Researcher: The target is human DNA-binding protein SATB2: GSSGSSGPRSRTKISLEALGILQSFIHDVGLYPDQEAIHTLSAQLDLPKHTIIKFFQNQRYHVKHSGPSSG

The starting nanobody, numbered sequentially along its chain, is: EVQLQASGGGLVQAGGSLRLSCAASGSGLRTYPMAWYRQSPGKERELVAKSYGGVNKEADSVKGRFTISNDAAKNTVDLQMNSLKPEDTAVYYCNALYSALVGGKRVGSAVWGQGTQVTVSS

In silico complex, binder last:
């Protein structure tokens, strides 16, 4: 058998550029995007909306669990 | 409410230059992540350049010819277009992501400007 790319299951398509845009959104705008913001991010990053939604859910979770514990 | 005003489009000969400008206005003006997109006839809208948190990036198709610059204090973003080619002909749109207080909560949203036509002739 020939596995051309040796593993089509790769999920590393989230580019550093896309991550940077999402981090800039959090810094400048916040953790609570509405439908319009999610639409815009999806188009800018060429990512499914559910991926964007999940990213922000994870970020909100991490913020709550890693708050100012290292005061 | 945030509004975007795009300007600077027009007709220019190949090899020429244009400078597009996009200004964000509205109550509670703040620094916004802003970007330029374009849409050519028969094609989908594509990202041309973005300016987020002091990081400026241009798309590979225009790298070296277009330069995005922003003034975060004034909430403007400009696109300097040099060495224009007929394939740069498109409607150029600016876009901003912004935050607003809704019921006391910070909510992130987005706004698009009206397009400005850029036409590059031979």

Modeller: All structures and changes in binding here are computed, not measured.

Researcher: With Thr31→Ile/Gly54→Thr, would you expect a stronger or weaker binder?

Modeller: Stronger, so this becomes the running best. Position 31 in CDR1 makes no steady contact either way, but in CDR2, Thr54 hydrogen-bonds to the target's Glu17, which glycine did not engage. The pose also shifts: the binder's Arg30 gains a salt bridge to the target's Asp28, and its Tyr32 packs on the target's Ser24. In CDR3, Ser99 leaves the target's Val29, and Gly108 loses its backbone bonds to the target's Tyr32 and Asp34. Neither edit can take the credit alone.

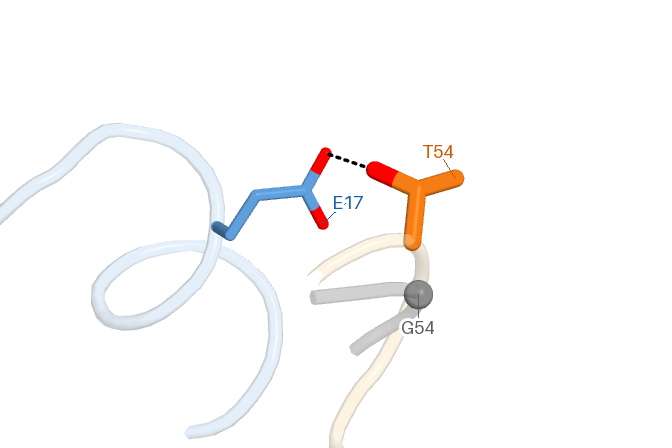
Gly54→Thr beside the target's Glu17, with the old binder laid onto the new pose, the old side chain gray, the new one orange and target residues blue. These views use one predicted model apiece and draw its polar contacts as dashes; the text follows the consensus of the predictions, so the two can differ.

Researcher: Is Val107→Leu predicted to undermine what the running best does well?

Modeller: No, it keeps pace, and valine stays. Both side chains at this CDR3 position only graze the target's Val29, so the extra carbon seems to find little to pack against.

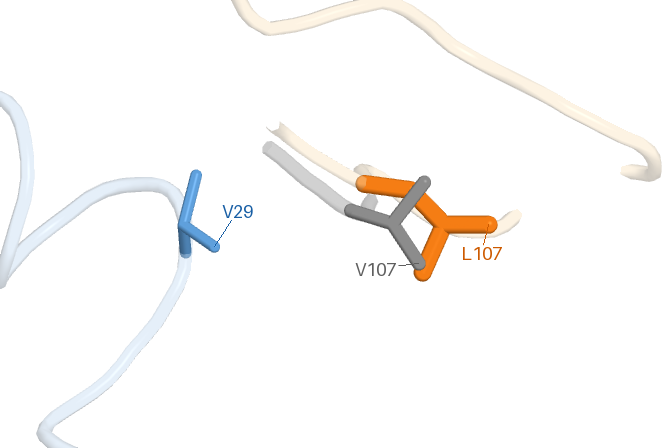
Val107→Leu near the target's Val29.

Researcher: Tell me whether Gly53→Ser gains or loses predicted affinity.

Modeller: It gains, and joins the running best. Glycine in CDR2 only brushed the target's Glu17 and Ile21, whereas serine packs against Glu17. A small side chain probably fills space that was empty.

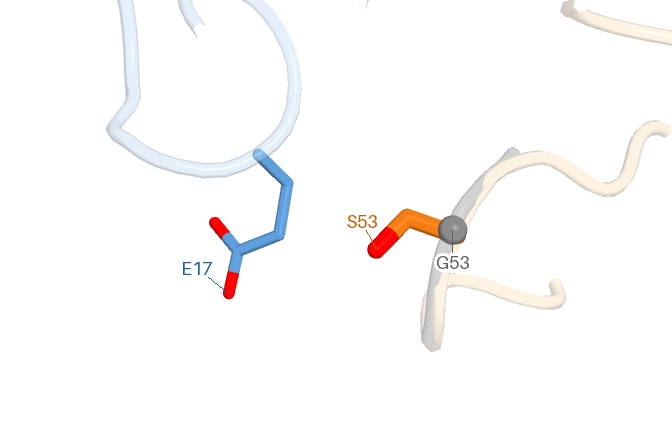
Gly53→Ser beside the target's Glu17.

Researcher: Does Tyr52→Leu leave modelled binding better or worse?

Modeller: Worse, so tyrosine stays. Its ring in CDR2 lies against the target's Glu17, Ile21 and Leu45, while leucine keeps only Leu45. The binder's Lys50 gains a hydrogen bond to the backbone of the target's Gln44, but that apparently cannot replace the ring's broad coverage.

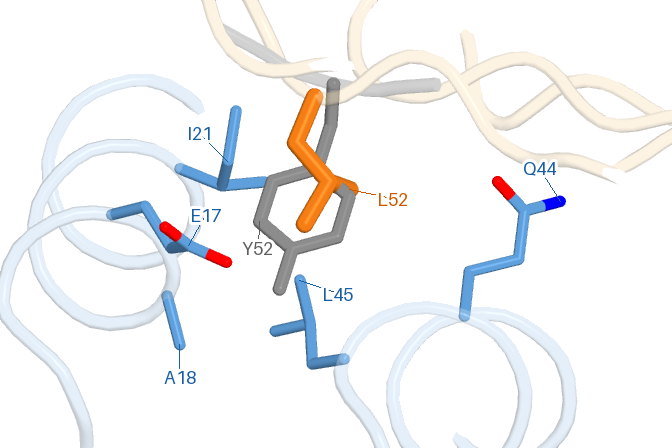
Tyr52→Leu among the target's Glu17, Ala18, Ile21, Gln44 and Leu45.

Researcher: Is Val55→Asn expected to strengthen the binder's hold?

Modeller: No, predicted binding weakens, and valine stays. Both residues pack on the target's Glu17 from CDR2, and asparagine adds a hydrogen bond to it. The binder's Pro33 and Lys50 gain contacts too, so the contacts don't explain the loss.

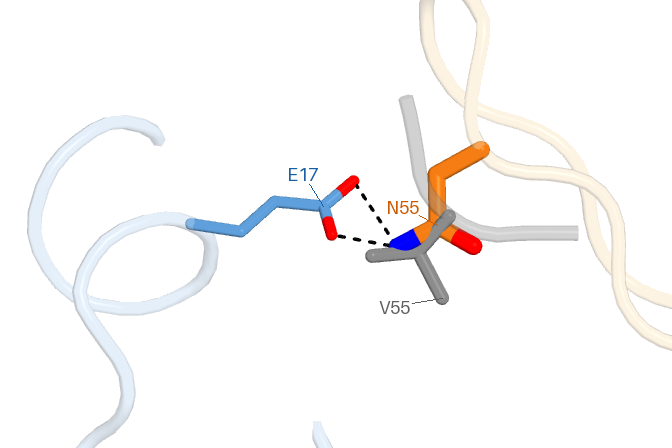
Val55→Asn beside the target's Glu17.

Researcher: Is Arg30→His/Gly108→Phe predicted to be better, worse or the same?

Modeller: Far worse, with no reliable pose, and both are dropped. Arg30 formed a salt bridge with the target's Asp28, which a mostly neutral histidine would struggle to keep. Gly108 lay lightly against the target's Phe25, Val29 and Asp34, where a ring may not fit. Either edit could be responsible.

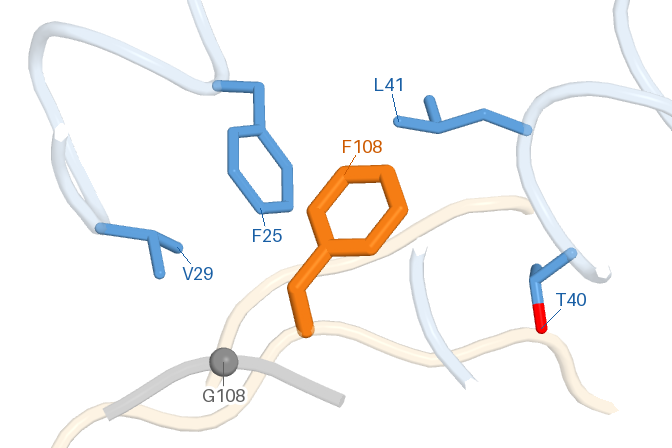
Gly108→Phe with the target's Phe25, Val29, Thr40 and Leu41.

Researcher: Would you expect Pro33→Tyr/Gly108→Leu to make a stronger or weaker binder?

Modeller: Much weaker, and neither is kept. Pro33 in CDR1 packed on the target's Gln44, and Gly108 skimmed the target's surface, but the variant has no dependable pose. Both edits add bulk, so crowding is plausible at either site.

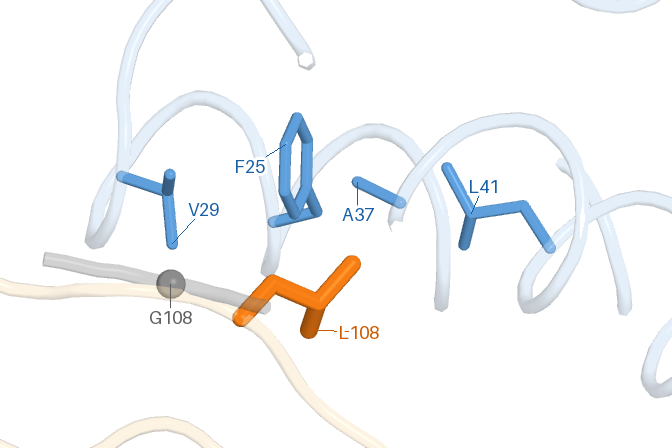
Gly108→Leu with the target's Phe25, Val29, Ala37 and Leu41.

Researcher: Does Thr54→Arg undermine the running best in the predictions?

Modeller: No, it holds level, and threonine stays. By now Thr54 makes only slight contact with the target's Glu17, and arginine forms a salt bridge there. The cost of taking two charges out of water and fixing a flexible side chain may cancel the attraction.

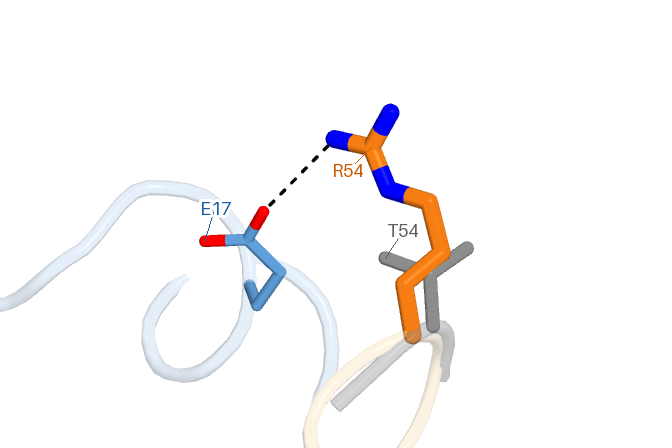
Thr54→Arg beside the target's Glu17.

Researcher: Does Pro33→Ser gain or lose computed affinity?

Modeller: It gains, and is carried forward. Serine keeps proline's packing on the target's Gln44 and adds a hydrogen bond to it. Proline's side chain cannot make such a bond, so a small polar residue seems a better partner for that amide.

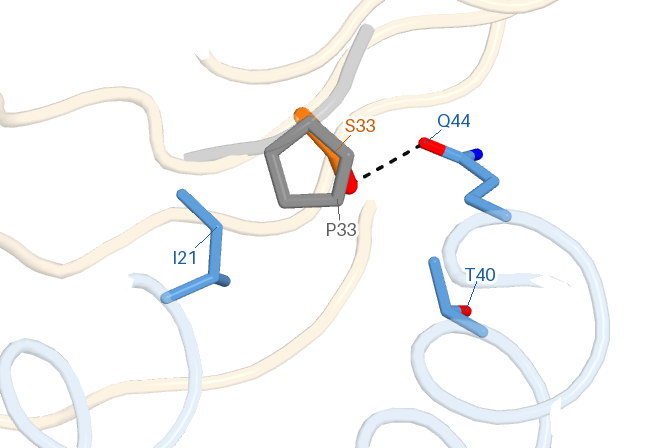
Pro33→Ser with the target's Ile21, Thr40 and Gln44.

Researcher: Tell me whether Leu97→Asp leaves predicted binding better or worse.

Modeller: Far worse, so leucine stays. From CDR3 it nestles against the target's Phe25, Ala37, Thr40 and Leu41, a largely nonpolar helical patch. With aspartate, no convincing pose emerges. Losing that packing and burying a charge there would both be costly.

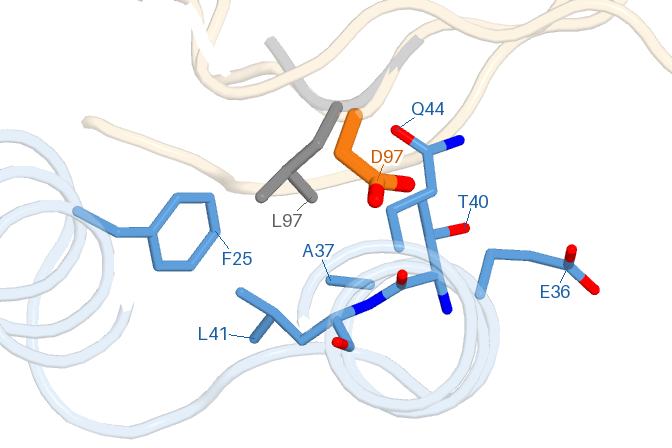
Leu97→Asp laid onto the earlier design's pose, with the target's Phe25, Ala37, Thr40 and Leu41.

Researcher: Does Ser53→Arg strengthen the modelled hold on the target?

Modeller: No, it stays roughly where it was, and serine remains. Arginine keeps the packing on the target's Glu17, adds a salt bridge to it and reaches the target's Ile21, as does the binder's Tyr32. As at position 54, pairing charges with Glu17 brings no evident benefit.

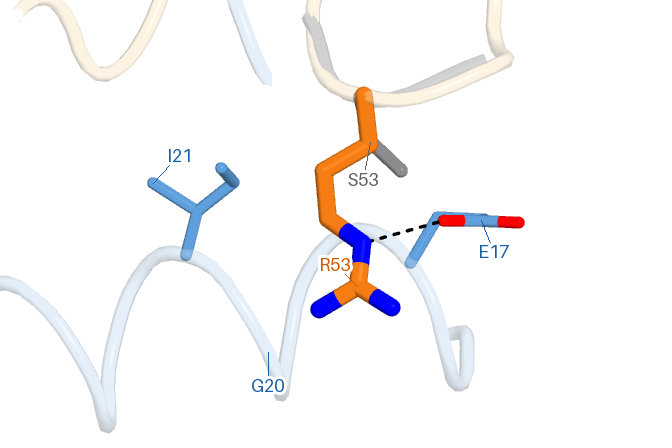
Ser53→Arg with the target's Glu17, Gly20 and Ile21.

Researcher: Is Asn95→Thr predicted to bind better, worse or the same?

Modeller: Worse, so it is set aside. Asn95 in CDR3 hydrogen-bonds to the target's Gln44, while threonine hardly reaches it. The shorter side chain probably cannot bring its polar group close enough.

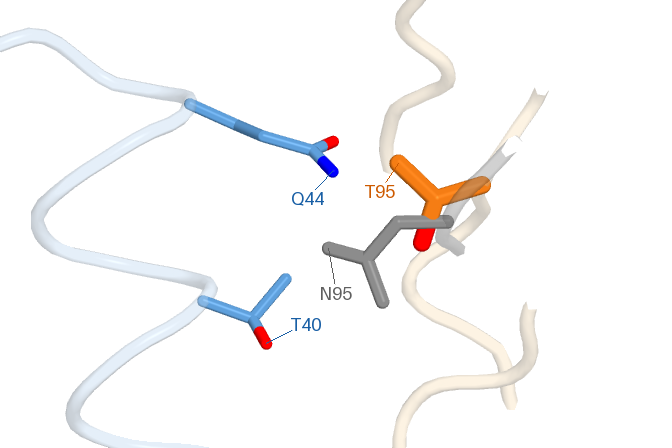
Asn95→Thr near the target's Thr40 and Gln44.

Researcher: With Ala110→Lys, would you expect a stronger or weaker binder?

Modeller: Far weaker, so alanine stays. Both pack on the target's Glu36 and Thr40 from CDR3, but lysine forms no salt bridge with Glu36, and the binder's neighbouring Ser109 loses its hydrogen bond to the target's Asp34. The long side chain may push the loop out of place.

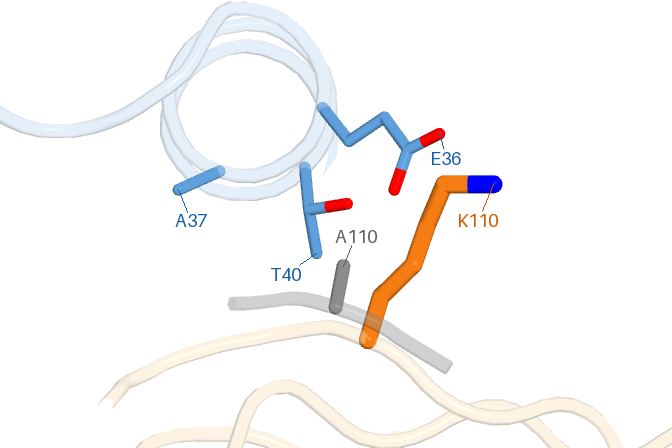
Ala110→Lys with the target's Glu36, Ala37 and Thr40.

Researcher: Is Asn95→Glu predicted to undermine the running best?

Modeller: No, it keeps pace, and asparagine is retained. Glutamate still hydrogen-bonds to the target's Gln44, and also bonds to and packs on the target's Thr40. Taken with the threonine result, this suggests that reaching Gln44 is what counts, while the added contacts may only offset the cost of the charge.

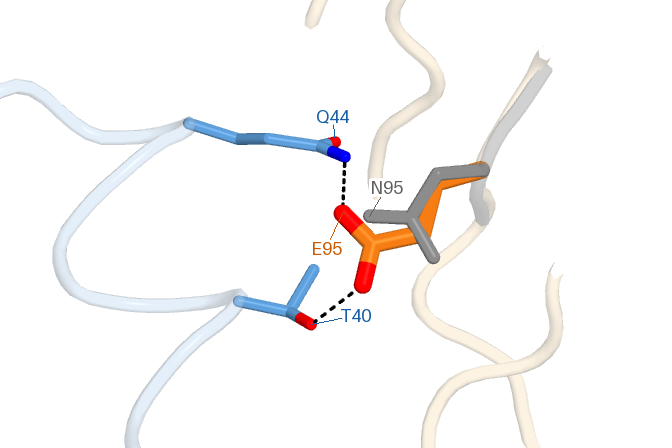
Asn95→Glu with the target's Thr40 and Gln44.

Researcher: Tell me whether Tyr52→Arg/Arg106→Gln gains or loses predicted affinity.

Modeller: It loses a great deal, and both are discarded. Arg52 keeps most of tyrosine's packing, though not on the target's Ala18. It adds salt bridges to the target's Glu17 and Asp46 and a hydrogen bond to the Gln44 backbone. In CDR3, Arg106 packed on the target's Asp28, which glutamine scarcely touches, and the binder's Arg30 loses its packing there too. The cause could be the missing ring, the looser grip on Asp28, or both.

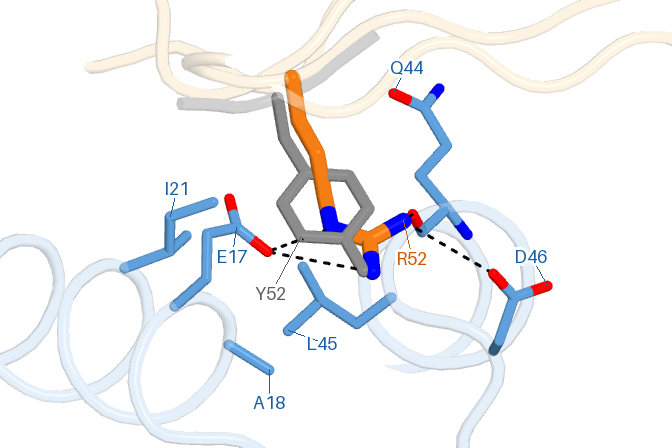
Tyr52→Arg among the target's Glu17, Ala18, Ile21, Gln44, Leu45 and Asp46.

Researcher: Does Tyr52→Ile leave computed binding better or worse?

Modeller: Worse, so tyrosine stays. The ring now spans the target's Glu17, Ala18, Ile21, Gln44 and Leu45, and isoleucine keeps only Leu45. The binder's Met34 loses its backbone bond to Gln44 and its Ser53 leaves Glu17, while its Lys50 and Tyr32 find new contacts. As with leucine, being hydrophobic seems insufficient without the ring's reach.

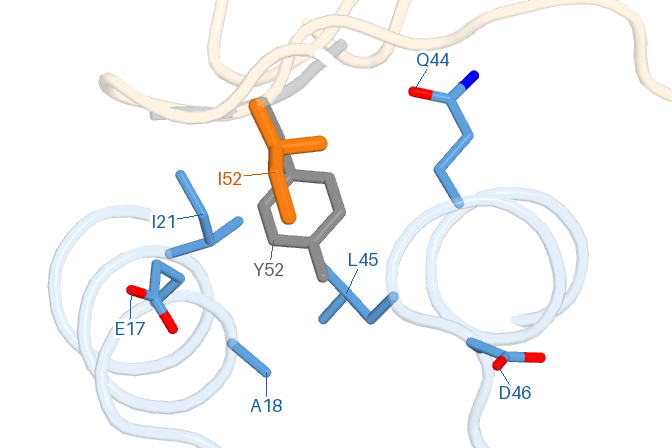
Tyr52→Ile among the target's Glu17, Ala18, Ile21, Gln44, Leu45 and Asp46.

Researcher: Is Gly108→Ile expected to strengthen the binder's hold?

Modeller: No, predicted binding is far weaker, and glycine stays. Its light touch on the target's Phe25, Val29 and Asp34 gives way to no credible pose. Here the edit acts alone, which suggests that the loop either has no room for bulk or needs a backbone shape that glycine permits.

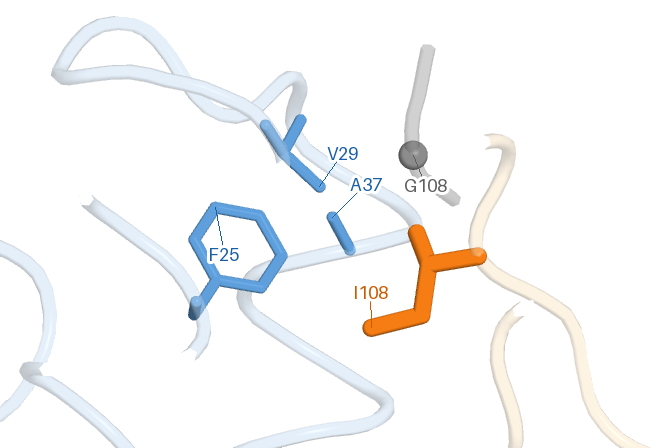
Gly108→Ile with the target's Phe25, Val29 and Ala37.

Researcher: Is Ser33→Tyr/Gly108→Ile predicted to be better, worse or the same?

Modeller: Far worse, again without a reliable pose, and neither is kept. Tyrosine replaces the serine that bonded to the target's Gln44. But Gly108→Ile is this damaging by itself, so the round says little about tyrosine at 33.

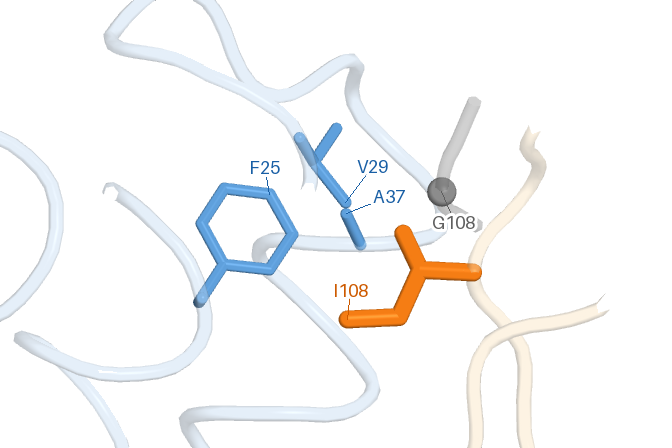
Gly108→Ile in the paired variant, with the target's Phe25, Val29 and Ala37.

Researcher: Would you expect Val55→Asn/Lys57→Tyr to give a stronger or weaker binder?

Modeller: Weaker, so both are dropped. Asn55 trades valine's packing on the target's Glu17 for a hydrogen bond. Lys57, also in CDR2, formed a salt bridge with the target's Asp46, whereas tyrosine makes no lasting contact. That loss may matter, but Val55→Asn was already unfavorable alone.

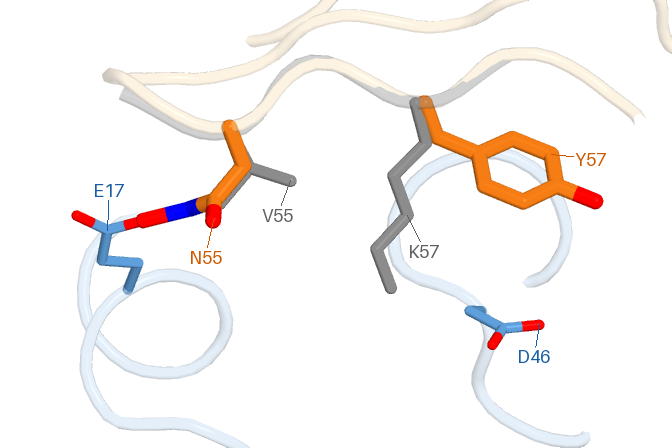
Val55→Asn/Lys57→Tyr with the target's Glu17 and Asp46.

Researcher: Which design comes out best overall?

Modeller: The one carrying Thr31→Ile/Pro33→Ser/Gly53→Ser/Gly54→Thr. It is predicted to bind far better than the start, with moderate confidence in its interface. Its sequence is: EVQLQASGGGLVQAGGSLRLSCAASGSGLRIYSMAWYRQSPGKERELVAKSYSTVNKEADSVKGRFTISNDAAKNTVDLQMNSLKPEDTAVYYCNALYSALVGGKRVGSAVWGQGTQVTVSS

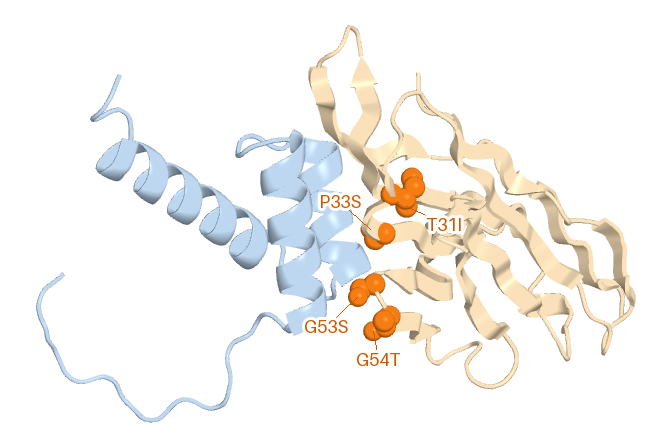
The final complex, with the target pale blue, the binder pale orange and side chains that differ from the start as orange spheres.

Researcher: What does this target want from a binder?

Modeller: The predictions favor the binder's Leu97 on the nonpolar patch around the target's Phe25 and Leu41, and its Tyr52 ring stretching from the target's Glu17 to Leu45. They favor polar partners for the target's Gln44: a small serine at binder position 33, and a side chain at 95 long enough to hydrogen-bond. Beside the target's Glu17, the binder's Ser53 and Val55 give modest packing, and arginine at 53 or 54 brings no predicted gain.

The binder's Arg30 and Arg106 meet the target's Asp28, its Lys50 and Lys57 pair with the target's Asp46, and its Ser109 bonds to the target's Asp34. These look worth keeping, though none is tested alone. In the binder, the predictions argue against aspartate at 97, branched aliphatic residues at 52, asparagine at 55, and bulk in place of Gly108 or Ala110.